The target is an ABM domain-containing protein from Actinomycetes, possibly one domain of a longer chain, and the binder is a nanobody. Residues are numbered sequentially along each chain, without an antibody numbering scheme.

Target: MSAEASKGEVVVVTRFKVDPANIEELKAKHDSLVSALRPVASGPREAELGRVDDQTWAVVWRWDTAEQLRTAQQNAQSIPEVAAAFALISDVSGEAVEVAQRV

Starting nanobody: QVQLQESGGGLVQAGESLRLSCAASGGTSSLGVMGWFRQAPGKEREFVASIGLGNGPTYAMDFVKGRFTISRDNSKNTLYLQMNSLKPEDTAVYYCAALRFPASRRRDFFTEYWGQGTQVTVSS

Co-folded model of the target and the binder:
Amino acid sequence: MSAEASKGEVVVVTRFKVDPANIEELKAKHDSLVSALRPVASGPREAELGRVDDQTWAVVWRWDTAEQLRTAQQNAQSIPEVAAAFALISDVSGEAVEVAQRV
Amino acid sequence: QVQLQESGGGLVQAGESLRLSCAASGGTSSLGVMGWFRQAPGKEREFVASIGLGNGPTYAMDFVKGRFTISRDNSKNTLYLQMNSLKPEDTAVYYCAALRFPASRRRDFFTEYWGQGTQVTVSS
Repeated sequence: MSAEASKGEVVVVTRFKVDPANIEELKAKHDSLVSALRPVASGPREAELGRVDDQTWAVVWRWDTAEQLRTAQQNAQSIPEVAAAFALISDVSGEAVEVAQRV
Repeated sequence: QVQLQESGGGLVQAGESLRLSCAASGGTSSLGVMGWFRQAPGKEREFVASIGLGNGPTYAMDFVKGRFTISRDNSKNTLYLQMNSLKPEDTAVYYCAALRFPASRRRDFFTEYWGQGTQVTVSS
């Protein structure tokens, strides 16, 4: 029997450009940002950073509820790692995807 | 639609100071961070400084620390860059930029906005 997806689960996908020379710093800042968010928002549950091509990378953050995501968004303005990430990335775009099914 | 308008650029002598302003308008309540970038002729655009729009944490590159200060007006959506002890190497077009955070589950999680730029020229 297949399990239904949890109500309110959200996946946020964010794409951006980053100078290849800064990838190790990007990984460190991503780790620090997620660590700073978890105490205040109880998430993300999972956070992945991946390469699309030489200069285009993406993060995939999984949230158990939209409420946790909303809490993270409300607190992000006050997290130093958010301001610091602006230094490393450009051409930022992304979207939130409500999970309808998990198999 | 967020719009950003820079002002305050000009020609100054080395060692002098200049203050740049950036006025933000058009749906600014969801902006999460603003910052300054610069682009010198023949070079890639580079980050200068940023400020979080909640409680104001700032971040600045080492090459400008102690000389440039980013701030904002508490009563308005205006971003400032105070540039002291200017050097010829600071000559560039300075751009204001902002990153909008989505307020809820939306298709766009982050959106960048850019101003048109203001020229700063520092003569020796």

The site spanned a largely helical stretch of the target from L69 to A87, the loop from I89 to V92, and strand residues including V12, T14 and S93 to E98. At the outset, the nanobody's CDR1, CDR2 and framework met the helical part, while CDR3 reached across to the loop and strands. All structures and binding changes here were computed by a prediction model, and none was measured.

## Candidate 1

G52→D + G54→R + F101→Y + F110→Y was predicted to be damaging relative to the starting design. The glycines had skimmed target Q77, while F101 had rested against target A76 and V82, and F110 against T14 and V92. Adding hydroxyls at these mostly nonpolar contacts may have been costly, but the complex could not be modelled reliably enough to tell.

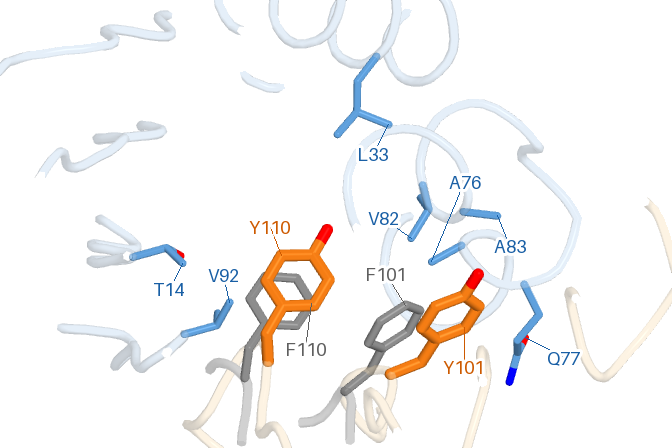
F110→Y and F101→Y near target T14, A76, V82 and V92, with old side chains gray, new ones orange and target residues blue. Only one of the repeated predictions is pictured each time, with dashes for its possible hydrogen bonds; the text follows the consensus of the predictions, so the two can differ.

## Candidate 2

The prediction for L31→I + G32→I + E112→Q was advantageous, making this the running best. Position 31 lost its backbone hydrogen bond to target Q77, but I32 now lay against A76 and Q77. E112 had sat near the target's acidic D91. Glutamine still bonded to that loop's backbone and also reached F86, so relief of charge repulsion plausibly contributed.

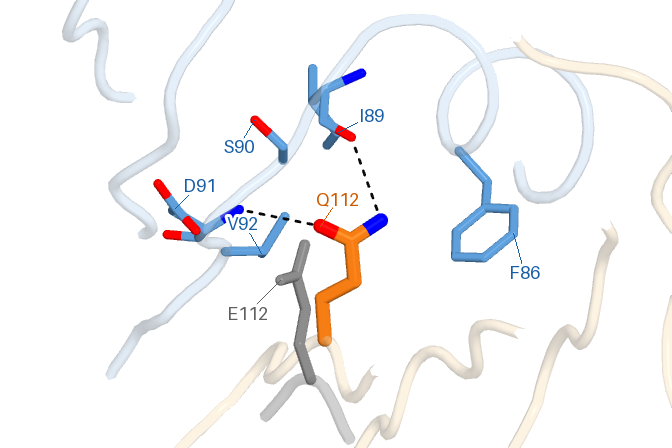
E112→Q beside target F86 and I89 to V92.

## Candidate 3

P57→T + S104→R was predicted to be tolerated, with no real gain, and was not kept. Threonine loosened the contact with target P80, and R104 found no lasting partner where serine had grazed Q73. New hydrogen bonds from the binder's G54 and N55 to the target backbone may have compensated.

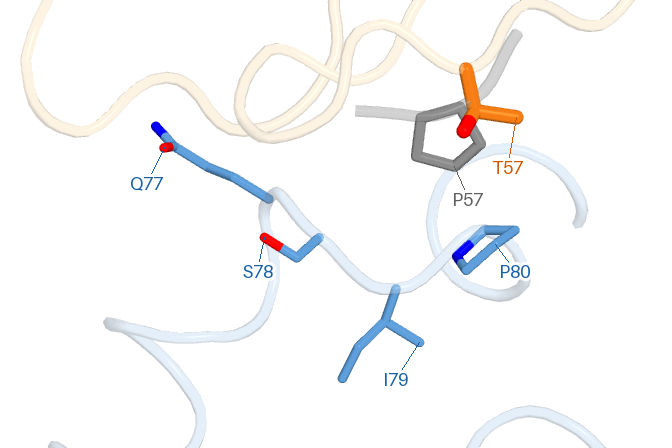
P57→T with target Q77 to P80.

## Candidate 4

P102→N + F109→P came out as strongly advantageous in the prediction and became the running best. The local contacts do not explain this. Position 102 lost its backbone hydrogen bond to target Q73, and P109 kept only E95 from phenylalanine's broad footprint on V12, L69, Q73, G94 and E95. However, binder L53 and G54 gained backbone bonds to target Q77, so a reshaped CDR3 may have let the whole nanobody sit better.

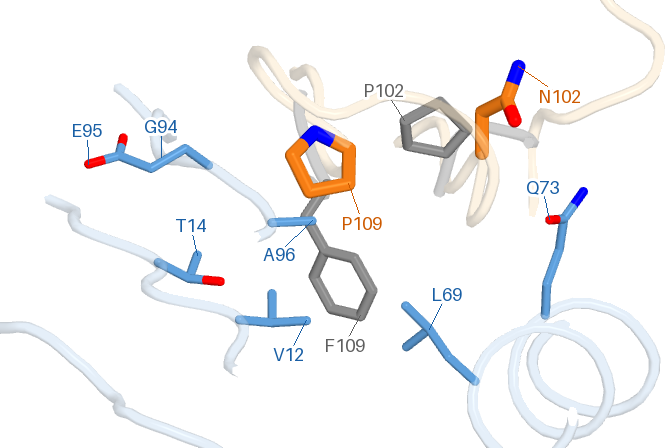
F109→P and P102→N near target V12, L69, Q73, G94 and E95.

## Candidate 5

P57→L + R106→N was predicted to be severely damaging. L57 still touched target P80 but lost S78. N106 preserved the backbone bond to target A96, yet its link to E98 dropped from a salt bridge to a neutral hydrogen bond. Either that weaker pairing or the loss of proline's rigidity could have been responsible.

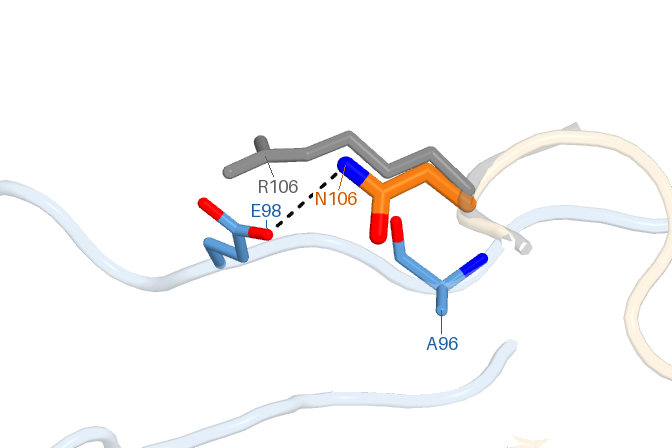
R106→N opposite target A96 and E98.

## Candidate 6

Although chemically modest, A103→S + S104→A was also predicted to be very damaging. A103 had nestled among target L69, R70 and Q73, its backbone bonded to Q73, whereas serine held no consistent contact. Position 104 only brushed Q73 either way. Binder V33 and F37 also left target F86, suggesting that the whole pose had shifted.

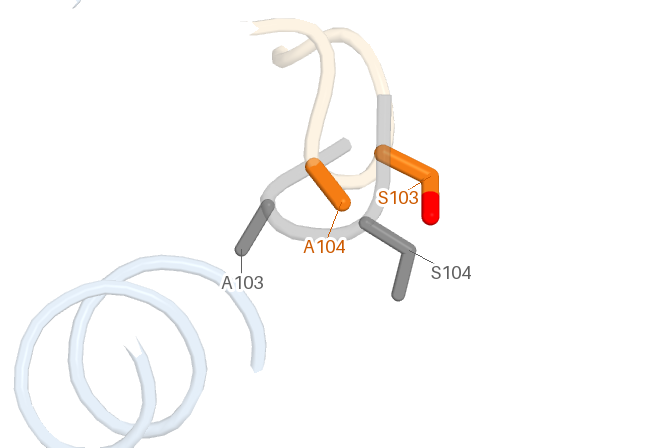
A103→S and S104→A, with the old binder laid onto the new pose and no target residue close enough to draw.

## Candidate 7

G52→F + G54→R + N102→D + F110→L was predicted to be advantageous and took over as the running best. F52 covered target Q77, I79, V82 and A83, a mostly nonpolar patch that glycine had hardly reached. R54 lay along Q77 and hydrogen-bonded to the backbone of Q74. Position 102 stayed marginal, and L110 gave up phenylalanine's close fit to target V12 and T14. The CDR2 pair seems the likeliest source of the gain, though it was not tested alone.

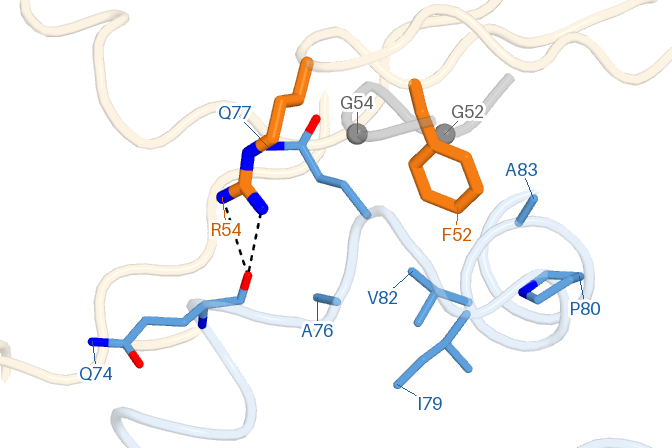
G52→F and G54→R against target Q74, Q77, I79, V82 and A83.

## Candidate 8

For I32→A + R106→Y + Q112→I, the predicted effect was heavily damaging. Alanine largely withdrew from target Q77, while Y106 kept the backbone bond to A96 and engaged E98. I112 touched target F86 and V92 but lost glutamine's hydrogen bonds to the backbone of I89, D91 and V92. That exposed backbone probably needs a polar partner.

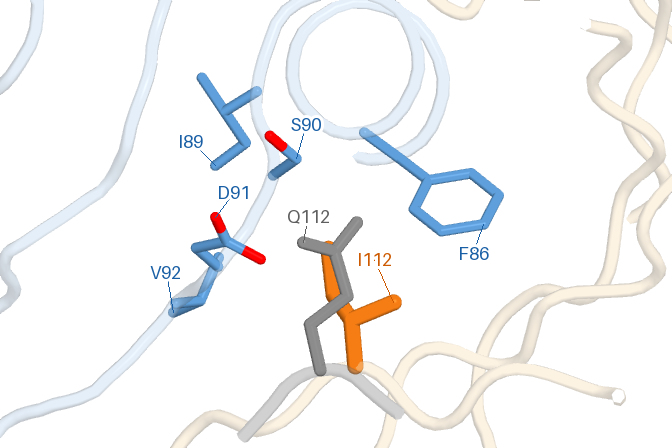
Q112→I beside target F86 and I89 to V92.

## Candidate 9

R54→F + Y59→A + R106→L was predicted to be damaging. F54 stayed on target Q77 but could not reproduce arginine's bond to Q74, and A59 no longer reached P80 or A83. L106 retained the backbone bond to target A96 and touched E98, so the visible losses lay in CDR2.

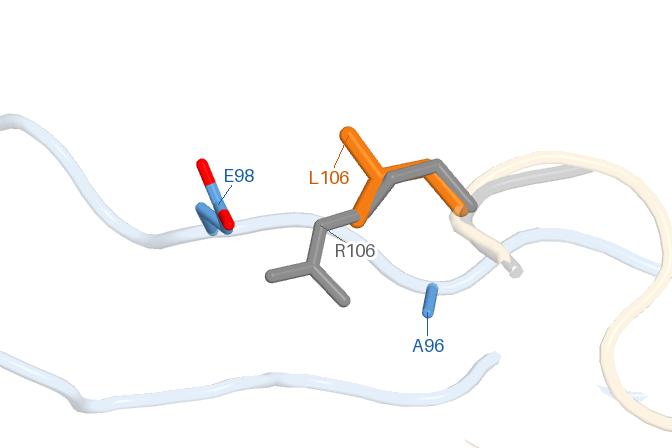
R106→L with target A96 and E98.

## Candidate 10

I31→L + L53→E + A97→R + L110→V was strongly damaging by prediction, and no dependable complex emerged. Binder I31 and L110 had made only faint contacts, and L53 had bound target Q77 through its backbone. Binder A97 had sat against target F86, where a long, charged arginine would probably fit poorly, although the cause remained unresolved.

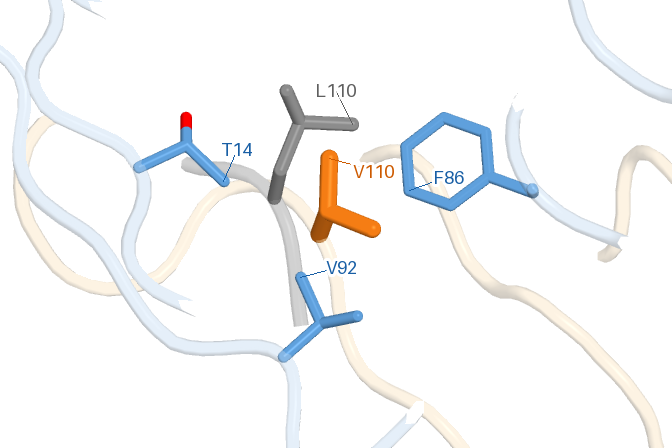
L110→V near target T14, F86 and V92.

## Candidate 11

L99→I + D108→L was likewise predicted to be highly damaging, leaving the nanobody's placement uncertain. L99 had leaned on target F86, and D108 had touched S93 and bonded to the G94 backbone through both its main chain and side chain. Leucine cannot make that side-chain bond, and isoleucine's branching may have disturbed the fit at F86.

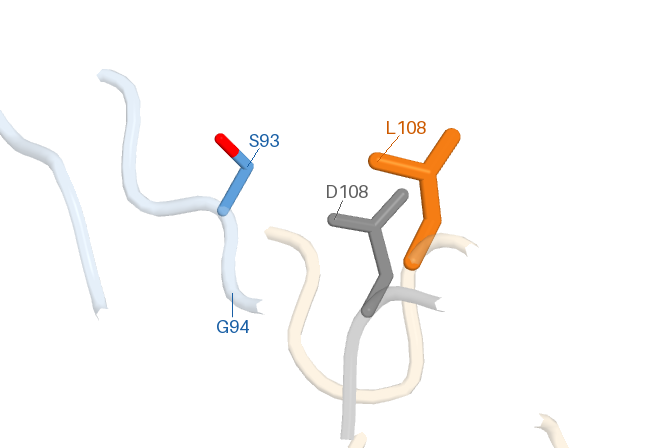
D108→L beside target S93 and G94.

## Candidate 12

A large damaging effect was predicted for M34→F + G35→L + L53→I + R107→Y. Y107 gained contact with target E95, but I53 lost the backbone bond to Q77, and positions 34 and 35 lost their light touch on F86. Binder V33, F37 and F47 all came away from F86 too, suggesting that the added bulk distorted the surface cradling this ring.

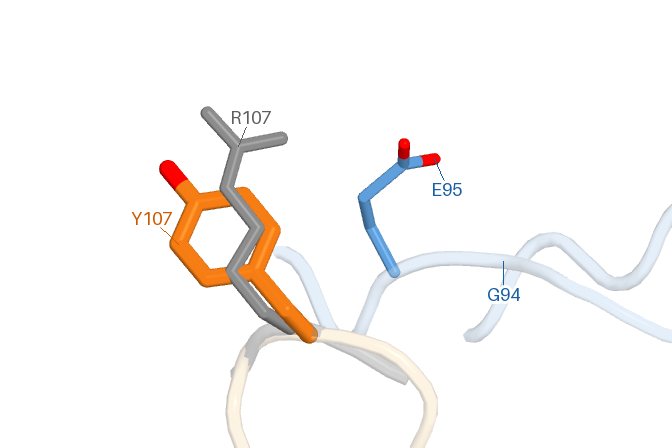
R107→Y with target G94 and E95.

## Candidate 13

V33→I + S104→E + T111→R was predicted to be advantageous and was carried forward as the running best. I33 kept target F86 and extended to A83. E104 formed a salt bridge with target R70, where serine had only skimmed Q73, and R111 settled against S93, where threonine had grazed V92. Better nonpolar filling and complementary charge could both have helped.

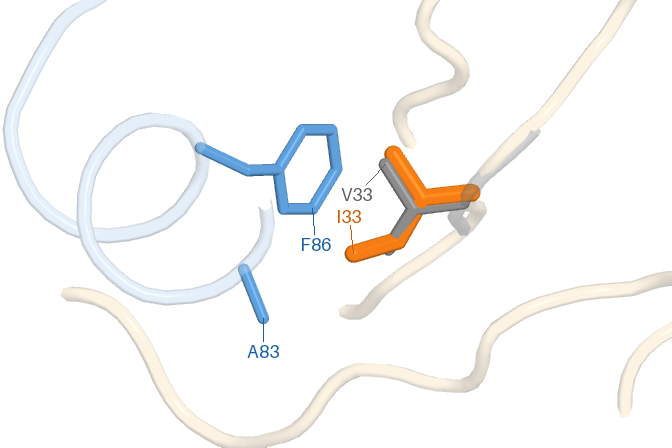
V33→I against target A83 and F86.

## Candidate 14

With F101→M + R111→W, the prediction was severely damaging and gave no trustworthy arrangement. F101 had spread over target L69, A72, Q73 and A76, with a backbone bond to Q73, and R111 had touched S93. Flexible methionine may have replaced the flat ring poorly, but tryptophan's bulk could also have interfered.

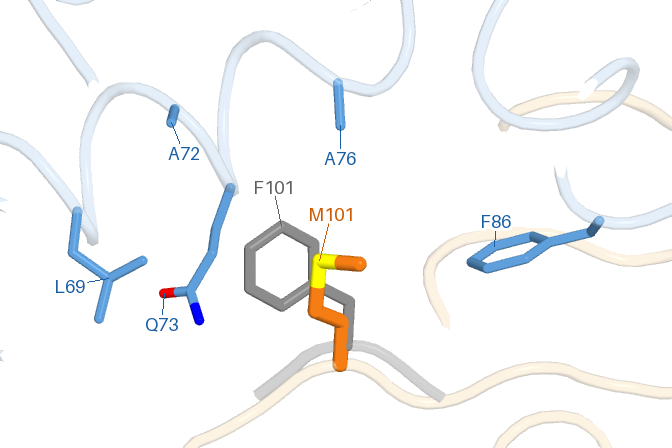
F101→M among target L69, A72, Q73 and A76.

## Candidate 15

R54→S + A103→N + P109→W was predicted to be damaging. S54 bonded to target Q77 but lost Q74, and N103 bonded to Q73 but left L69 and R70. W109 spread widely, reaching target V12, T14, L69, Q73 and G94 beyond proline's E95 and A96. Meanwhile binder F101 lost L69, A72 and its bond to Q73, so tryptophan may have competed for the same surface.

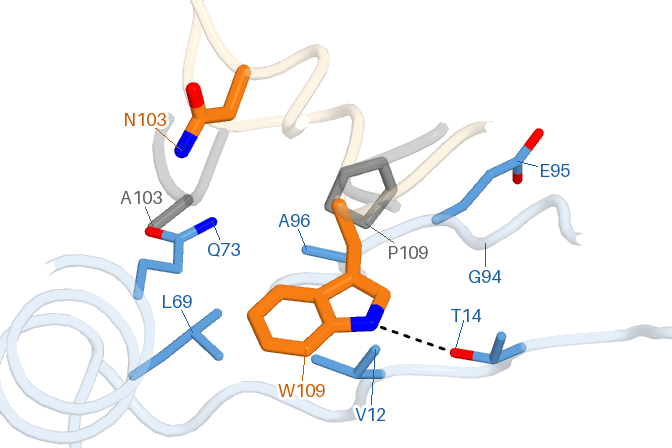
P109→W and A103→N near target V12, T14, L69, Q73 and G94 to A96.

## Candidate 16

S50→Y + F101→L + A103→L registered as strongly damaging in the prediction. Y50 added target A83 to its F86 contact, but L101 only skimmed Q73 and A76, and L103 kept L69 and Q73 while losing R70. This helix appeared to suit an aromatic ring at 101 with a small neighbor at 103 better than a pair of leucines.

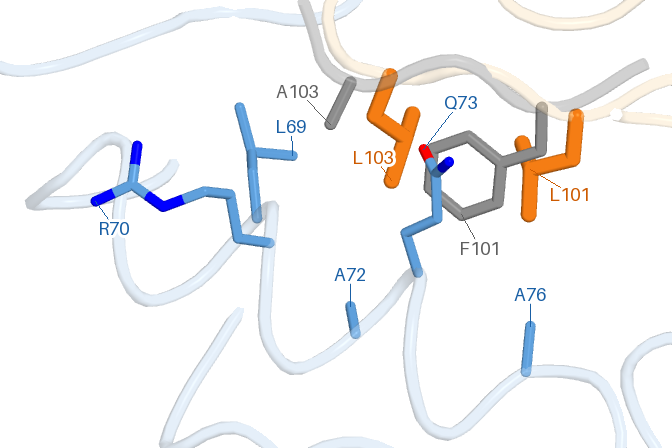
A103→L and F101→L along target L69, R70, A72, Q73 and A76.

## Candidate 17

F52→N + R54→K was predicted to be damaging. N52 hydrogen-bonded to the backbone of target Q77 and I79 but abandoned V82 and A83. K54 kept the charge and the contact with Q77, yet lost the bonds to Q74 and Q77. Nonpolar cover and arginine's bonding geometry were apparently not easily replaced.

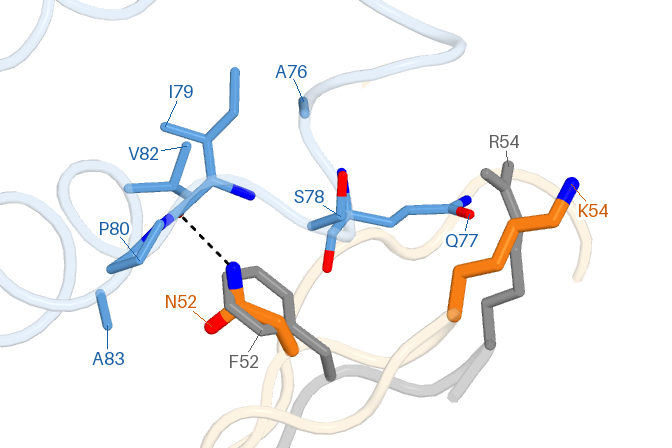
F52→N and R54→K beside target A76 to P80, V82 and A83.

## Candidate 18

The model judged G35→M + R111→M damaging. M111 loosened the contact with target S93, and M35 touched F86 no more firmly than glycine had. Binder I33, F37 and F47 all lost F86, echoing candidate 12 and suggesting little room for a large side chain at 35.

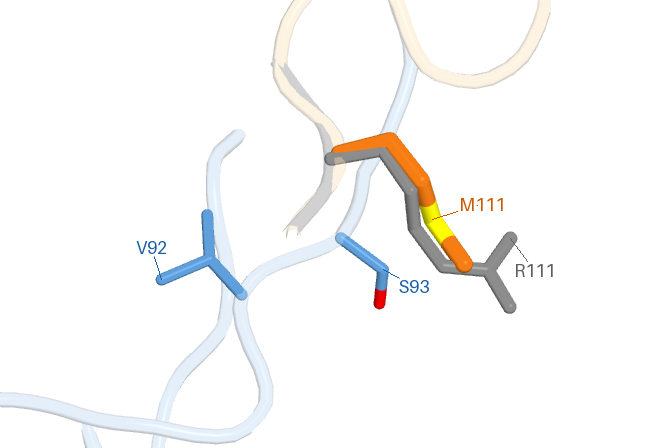
R111→M near target V92 and S93.

## Candidate 19

L53→M + R111→Q was predicted to be tolerated, leaving the running best unchanged. M53 preserved the backbone bond to target Q77. Q111 lost S93 and only brushed V92, which suggests that arginine's contact there was dispensable.

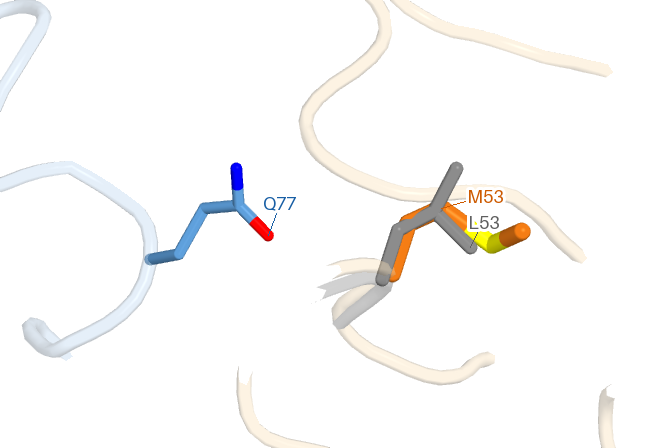
L53→M with target Q77.

## The best design and what the target wants

Candidate 13 was the best overall, with a confidently modelled interface and predicted binding far better than the start. It carried the substitutions from candidates 2, 4, 7 and 13, with D102 superseding N102.

Final nanobody: QVQLQESGGGLVQAGESLRLSCAASGGTSSIIIMGWFRQAPGKEREFVASIFLRNGPTYAMDFVKGRFTISRDNSKNTLYLQMNSLKPEDTAVYYCAALRFDAERRRDPLRQYWGQGTQVTVSS

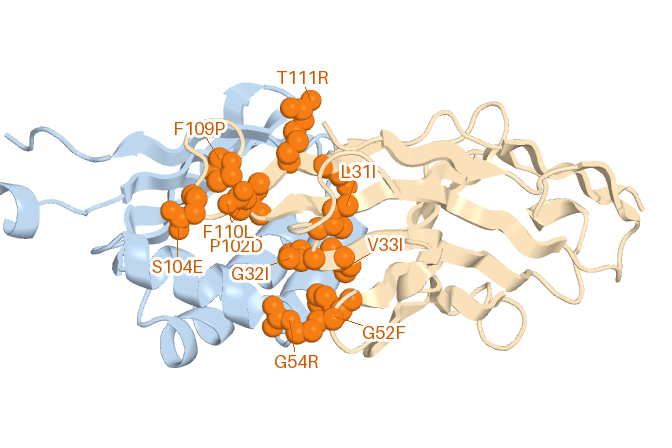
The final complex, with the target pale blue, the binder pale orange and side chains that differ from the start as orange spheres.

Because substitutions always came in groups, individual preferences remain inferences. The predictions favored a largely nonpolar cradle for target F86, built from binder I33, F37, F47, S50 and L99, with glycine kept at 35. Along the target's helical stretch, they favored F52 over V82 and A83, I32 and R54 against Q77, and R54 bonded to Q74. Aromatic F101 and small A103 covered target L69 to A76, with acidic E104 facing R70.

The target's loop and strand favored polar partners: neutral Q112 at the backbone of D91 and V92, D108 at G94, and R106 at A96 and E98. Compact P109 fitted the best designs, while positions 53 and 111 accepted some variation.

The predictions argued against crowding the F86 cradle, replacing F101 or A103, placing an acid beside target D91, and exchanging backbone-binding polar groups for hydrophobic ones. Added contacts tended not to help when they came at the expense of these anchors.